Mutating a nanobody against a bacterial transcriptional regulator

The target was the anaerobic benzoate catabolism transcriptional regulator from Microbacterium, possibly a single domain of it.

Target sequence: MVDTERSSALAHVIKTFRTEHVKMSRKELAKRSGVNESTIQKIEDGRSPNPGIFTIAAIAVELGLDVTDLLRRRTGPLRPQSLPRPAAPKSADDS

Starting nanobody, numbered sequentially along the chain: QVQLQESGGGLVQAGGSLRLSCAASGNVSSILSMGWYRQAPGKEREFVAAIYRDGRIGYADSVKGRFTISRDNAKNTVYLQMNSLKPEDTAVYYCASNGWSYWGQGTQVTVSS

Predicted starting complex, target first:
């Protein structure tokens, strides 16, 4: 069974940071992380919804992302989110 | 746990310049990247620039050539030099580290025509 919603959240973050923020090719990420390019592609396409911790850590380091945050997106409850979804700095009277 | 404190925002005329600062404290050894995002009224927050531990730098296309991100490792601080400012650069600018993991409170930049 594929947990498409959890996979999509992880996939979205990795692809967004690779392509829009870091601006790194999949081939270059593979070279730098030591993760096979095909594995990165499967993760970004949602076809590898639960990659191992070492795979995620290797990718996270190269994209400048927090490993714990990415692990949470692999196994935690999924919510469709706009990019990005931090706590927004708003008035002190709400979240 | 990382804490981020922005400074340097303000009001500036179109064509002018501002320099934003973001000082990191707490578990700074865990920082892999620091960067800037901005949110204009009624719009989604968007990526501006980031600098990575290994020295790589990324910019959004809309700011490339006008904005420069830099880092002072001794102070755990990143800077965003904003030149040739346009009214469309008006936004709250947020410092972030490790992607979307830690955020500052934001600093207002207003560019008047």
């Amino acid at each position: 069974m594929v947990d498409t919603e959890r996979s999509s959240a992880l996939a979205h973050v990795i692809k967004t940071f690779r392509t829009e923020h870091v601006k790194m090719s999949r081939k270059e990420l593979a070279k730098r992380s030591g993760v096979n390019e095909s594995t990165i592609q499967k993760i970004e396409d949602g076809r590898s919804p639960n990659p191992g911790i070492f795979t995620i850590a290797a990718i996270a380091v190269e994209l400048g992302l927090d490993v714990t945050d990415l692990l949470r997106r692999r196994t935690g409850p999924l919510r469709p989110q706009s990019l990005p979804r931090p706590a927004a700095p708003k008035s002190a009277d709400d979240s | 746990q990382v804490q981020l404190q922005e400074s340097g925002g303000g009001l500036v005329q179109a064509g002018g310049s501002l320099r934003l600062s973001c000082a990191a404290s707490g578990n700074v050894s865990s920082i892999l990247s620091m960067g800037w995002y901005r949110q204009a009224p009624g719009k989604e927050r968007e990526f501006v620039a980031a600098i990575y531990r290994d020295g790589r730098i990324g910019y959004a296309d809309s700011v490339k050539g006008r904005f420069t991100i830099s880092r002072d490792n001794a102070k755990n601080t990143v800077y965003l030099q904003m030149n040739s400012l346009k009214p469309e650069d008006t936004a709250v600018y947020y410092c972030a580290s490790n992607g979307w993991s830690y955020w500052g409170q934001g600093t207002q930049v207003t560019v008047s025509s």

All structures and changes in binding described here were predicted by computation, and none was confirmed by measurement.

The first trial made the mutation D54L in the binder's CDR2, where the aspartate formed a salt bridge with the target's R32. The variant ranked worse than the starting design and was set aside. It could not be placed reliably on the target. Leucine cannot pair with arginine as a carboxylate does, so it probably gave up an attraction without supplying anything in return.

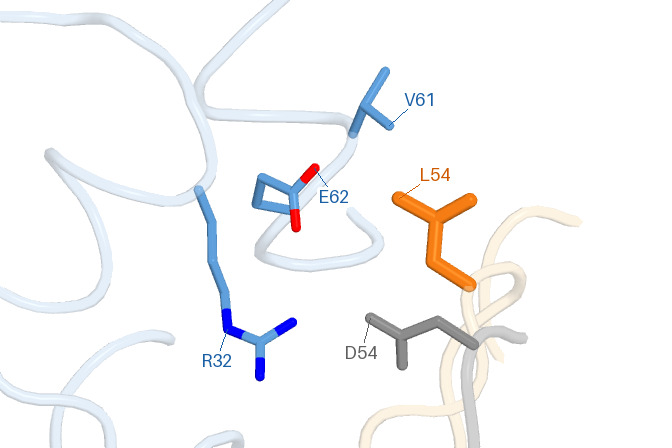
D54L is shown with the old side chain in gray, the new one in orange and target residues R32, V61 and E62 in blue. Only one of the repeated predictions is pictured each time, with dashes for its possible hydrogen bonds; the text goes by what most predictions agree on, which may be fewer bonds.

The second trial combined L32R in CDR1 with W100N in CDR3. The leucine had rested against the target's G64, and the tryptophan against its V13, F17, R73, L83 and P84. The pair was predicted to be very damaging, and no trustworthy arrangement of the complex emerged. Small, polar asparagine would cover little of the greasy surface under the tryptophan, although the new arginine may have been equally responsible.

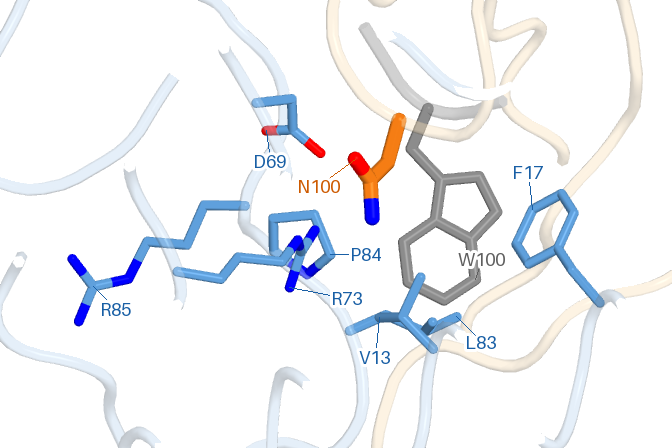
W100N is shown with target residues including V13, F17, R73 and L83.

The third trial changed the same leucine beside the target's G64, this time through L32T alone. It came out ahead in the prediction and became the best design so far. Threonine kept the contact with G64 and added hydrogen bonds to the backbone of G64 and L65. The likely reason for the gain was that an exposed loop backbone offers polar partners, which a hydroxyl can use and a hydrocarbon cannot. Elsewhere, the binder's N98 gained a hydrogen bond to the target's D66 and its R56 a salt bridge with E62, while its W103 left the target's P86.

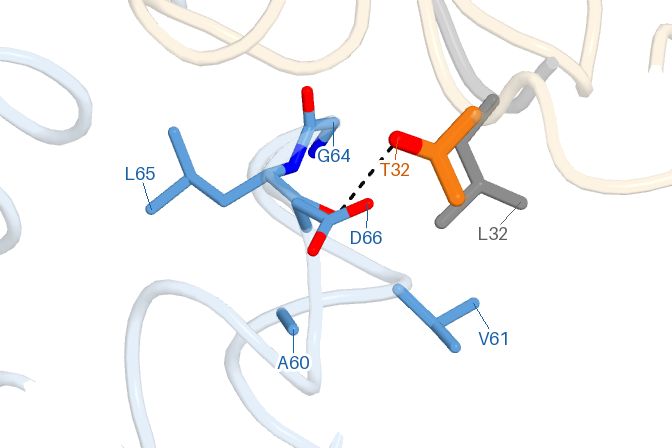
L32T is shown with target residues including G64, L65 and D66.

The fourth trial made D54P, R56K and G99R. The binder's D54 had paired with the target's R32, R56 had engaged both the charge and the backbone of the target's E62, and G99 in CDR3 had made a backbone-to-backbone hydrogen bond with the target's G64. This variant ranked far worse than the best design so far, and its position on the target was uncertain. Proline may have distorted CDR2, or arginine may have crowded the close approach that glycine allowed, but the effects could not be separated.

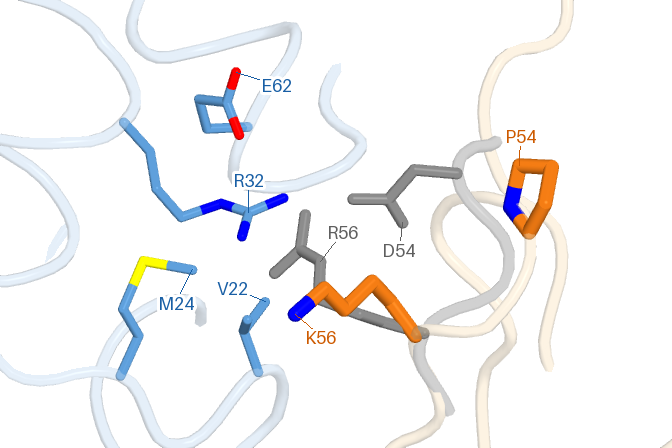
R56K and D54P are overlaid on the earlier complex, near target residues V22, M24, R32 and E62.

The fifth trial paired W100Y with S101R in CDR3. At this stage the tryptophan lay against the target's H12, V13, T16, F17 and H21, and the serine touched its D66. Together the mutations were predicted to boost binding, and both were carried forward alongside L32T. The tyrosine met the target's V13, F17 and P86, while the arginine formed a salt bridge with D66. Adding a complementary charge while keeping a ring on the hydrophobic patch plausibly outweighed the hydrogen bonds lost by the binder's Y37 and R56. Neither mutation could be credited alone.

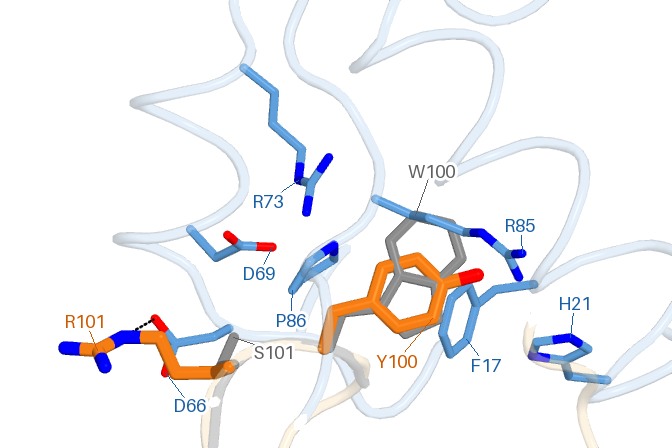
W100Y and S101R are shown with the old binder overlaid on the new complex, near target residues including F17, H21 and D66.

The sixth trial introduced V28T in CDR1 and Y52F and R53K in CDR2. Of the old residues, only Y52 had steady contacts, with the target's V22, L63 and G64. The combination came out far behind in the prediction. The binder shifted, and its framework residue Y94 lost touch with the target's P89. Yet phenylalanine kept the tyrosine's partners and also reached H21, and the other new side chains stayed clear of the target. These contacts did not explain so large a decline.

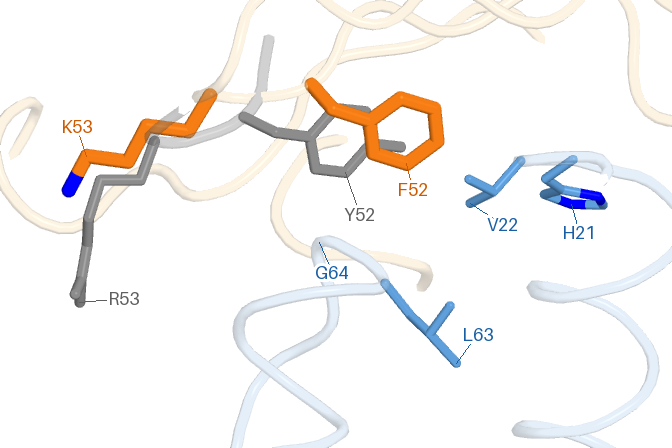
Y52F and R53K are shown with target residues H21, V22, L63 and G64.

In the seventh trial, T32D replaced the threonine that hydrogen bonded to the target's backbone at G64 and L65. The mutation was predicted to diminish binding sharply, and it left no dependable model of the complex. Aspartate is about the size of threonine, but it normally cannot donate a hydrogen bond and is repelled by backbone carbonyl oxygens. The site therefore seemed to suit a neutral hydroxyl much better than a negative charge.

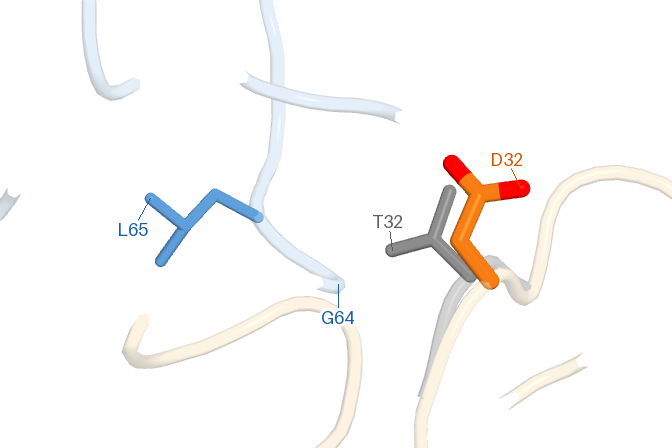
T32D is overlaid on the earlier complex, beside target residues G64 and L65.

The eighth trial made Y52G, N98Q and Y100W. These replaced the ring against the target's V22, L63 and G64, the amide hydrogen bonded to its D66, and the ring on its V13 and F17. The set was predicted to be very harmful, with no clear binding orientation. Tryptophan had served at position 100 in earlier designs, so suspicion fell more on the cavity that glycine would leave or on the extra length of glutamine.

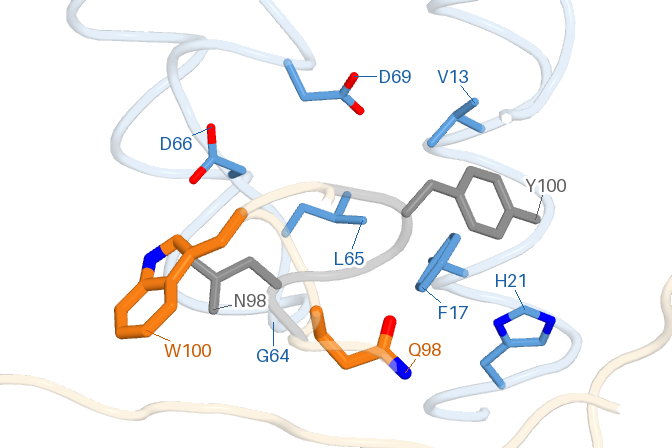
Y100W and N98Q are overlaid on the earlier complex, near target residues including V13, F17 and D66.

The ninth trial exchanged two binder tyrosines through Y52N and Y100L. The former had covered the target's V22, L63 and G64, and the latter its V13, F17 and P86. The result ranked far worse and could not be positioned with confidence. Neither replacement offers the broad, flat face of an aromatic ring, so one or both patches were probably left poorly covered.

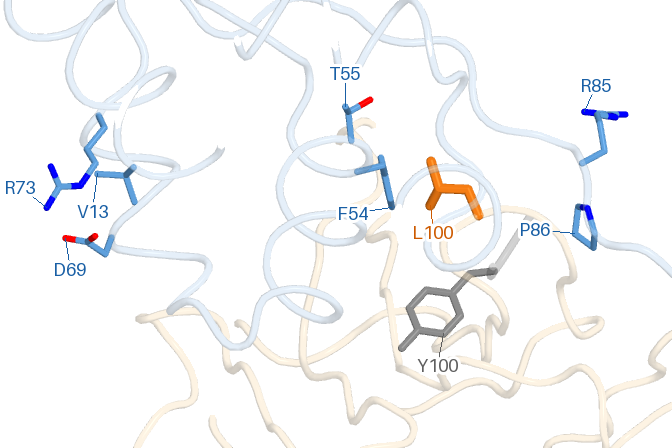
Y100L is shown with target residues including V13, R73 and P86.

The tenth trial made Y52F and R53K while keeping the binder's V28. As before, the tyrosine had touched the target's V22, L63 and G64, and the arginine had no lasting partner. The pair came out behind in the prediction, though by less than in the sixth trial. Phenylalanine retained the same neighbours and lysine found none, but the binder moved, parting its Y94 from the target's P89 and bringing its R101 near the like-charged target R72. That repulsion may have contributed. The comparison also suggested that V28T had carried a cost of its own, perhaps through the shape of CDR1.

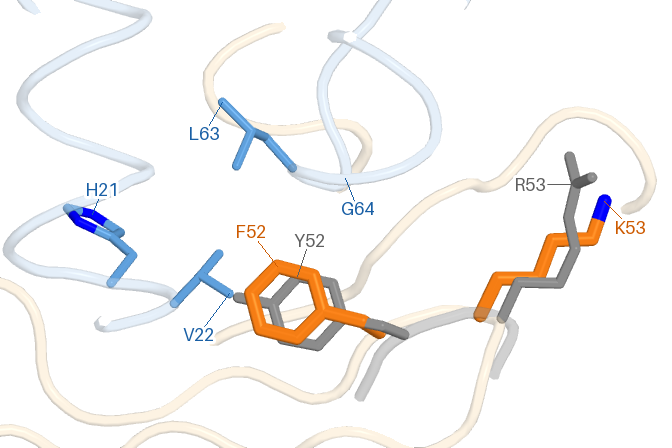
Y52F and R53K are shown beside target residues H21, V22, L63 and G64.

The eleventh trial combined T32V, D54Y and Y59F. The threonine had bonded to the target's backbone at G64 and L65, the aspartate had paired with its R32, and Y59 in CDR2 had used its own backbone to bond to the target's K23. The changes were predicted to be harmful. In a shifted complex, F59 kept that bond, as expected of a contact that needs no side chain. Valine still touched G64 but lost threonine's hydrogen bonds, Y54 found no steady partner, and the binder's N98 lost its hydrogen bond to the target's D66. These polar losses probably outweighed the new contacts made by the binder's R53 and R56.

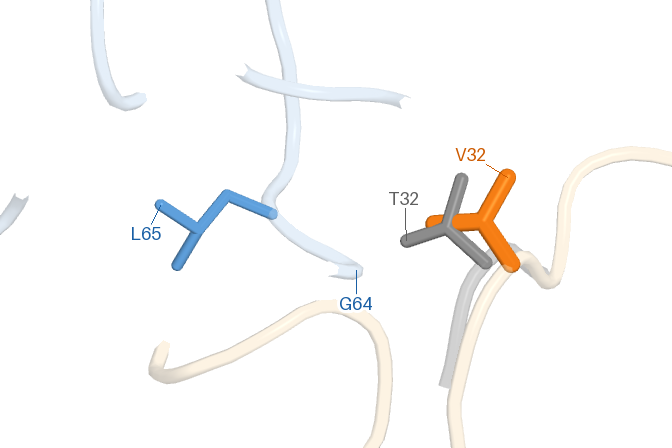
T32V is shown with target residues G64 and L65.

The twelfth trial tested Y52R alone, replacing the ring that lay on the target's V22, L63 and G64. It was predicted to be severely damaging, and the binder had no well-defined placement. A flexible, charged side chain was probably a poor match for this largely nonpolar surface, where it would have to shed water with little compensation.

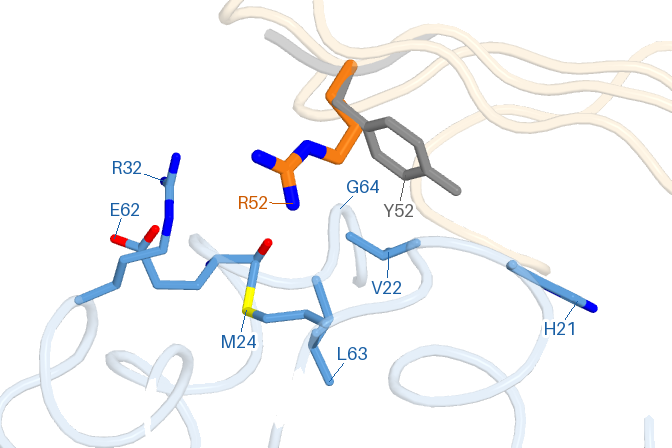
Y52R is overlaid on the earlier complex, near target residues including V22, L63 and G64.

The thirteenth trial joined Y52F and R53K with D54H. Beforehand, Y52 sat on the target's V22, L63 and G64, R53 had no steady contact, and D54 formed the salt bridge with the target's R32. The variant ranked better, and all three mutations entered the best design so far. The binder settled differently, with F52 against the target's F17, H21 and V22, and K53 against its V61. The binder's R56 now hydrogen bonded to the backbone of V22 and K23 and paired with the target's E28, while H54 only grazed R32.

Since D54H was the sole difference from the tenth trial, it accounted for the reversal in this background. Its effect was probably indirect: releasing the salt bridge may have let CDR2 find a better fit. Losing that bridge was not sufficient in itself, given the earlier results with leucine and tyrosine.

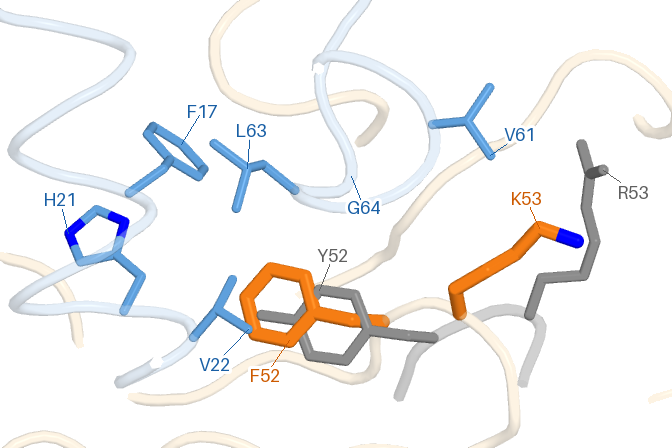
Y52F and R53K are shown with target residues including F17, H21, V22 and V61.

The fourteenth trial placed histidine at two binder positions through F52H and G99H. The phenylalanine had nestled against the target's F17, H21 and V22, and the glycine had bonded to the backbone of its G64. The pair was predicted to diminish binding greatly and gave no reliable complex. Histidine is more polar than phenylalanine and much bulkier than glycine, so poorer hydrophobic contact, crowding or both could have been responsible.

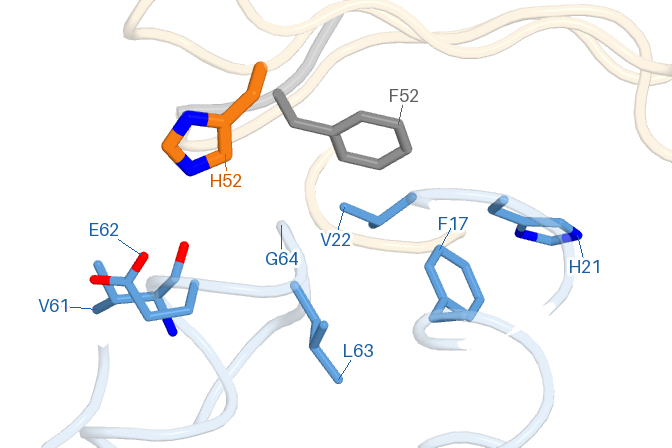
F52H is overlaid on the earlier complex, near target residues including F17, H21 and V22.

The fifteenth trial made R56K, N98V and Y100W. The arginine had engaged the target's V22, K23 and E28, the asparagine had hydrogen bonded to its D66, and the tyrosine had covered its V13 and F17. This design came out far behind in the prediction, with its orientation unresolved. Lysine keeps arginine's charge but not its spread of hydrogen bond donors, and valine's side chain has none, so weakened polar contacts were a plausible cause.

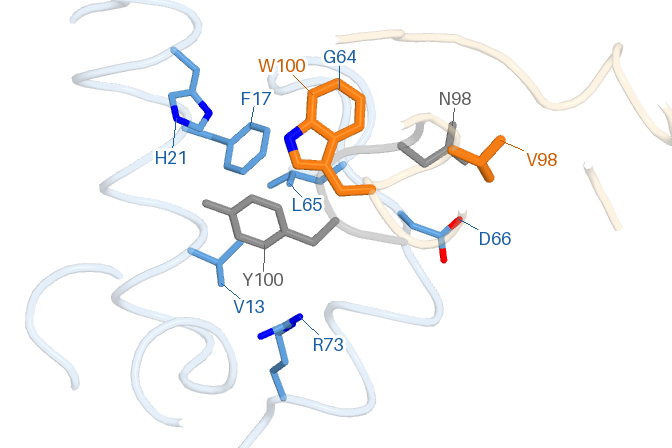
Y100W and N98V are overlaid on the earlier complex, near target residues including V13, F17 and D66.

The sixteenth trial combined G58N in CDR2 with N98H. The glycine had just brushed the target's H21, and the asparagine had lain against its D66 and hydrogen bonded to it. The variant ranked far worse, and no credible placement was found. A new side chain may not have fitted beside H21, or the histidine ring may have missed the geometry that asparagine achieved at D66.

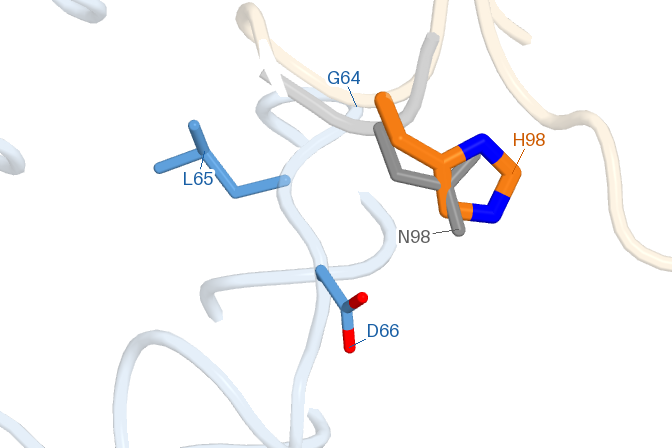
N98H is overlaid with the old side chain, beside target residues G64, L65 and D66.

The best design overall came from the thirteenth trial and carried L32T, Y52F, R53K, D54H, W100Y and S101R. It ranked far better than the starting nanobody, and its interface was predicted with confidence.

Final sequence: QVQLQESGGGLVQAGGSLRLSCAASGNVSSITSMGWYRQAPGKEREFVAAIFKHGRIGYADSVKGRFTISRDNAKNTVYLQMNSLKPEDTAVYYCASNGYRYWGQGTQVTVSS

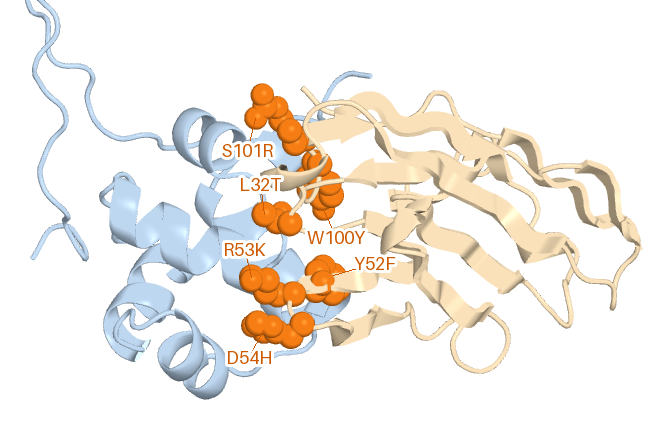
The final complex is shown with the target in pale blue, the binder in pale orange and the mutated side chains as orange spheres.

For this target, the predictions favored aromatic rings at binder positions 52 and 100, covering the surface formed by the target's V13, F17, H21 and V22, with framework residues Y37 and F47 also resting on H21. Along the target's loop from G64 to D66, they favored precise polar contacts: threonine at binder position 32 and serine at 33 against the backbone, glycine at 99 for close approach, and asparagine at 98 and arginine at 101 facing D66. On the other flank, the binder's R56 met the target's E28 and nearby backbone, while its Y59 and D61 held the target's K23. Histidine at 54 was favored in company with F52 and K53, even at the expense of a salt bridge.

The clearest things to avoid, each tested singly, were aspartate at binder position 32, arginine at 52 and leucine at 54. Variants that removed the ring at 100, enlarged the glycine at 58 or 99, or replaced R56 or N98 also ranked far worse, but those mutations always came with others, so the predictions argued against them less firmly.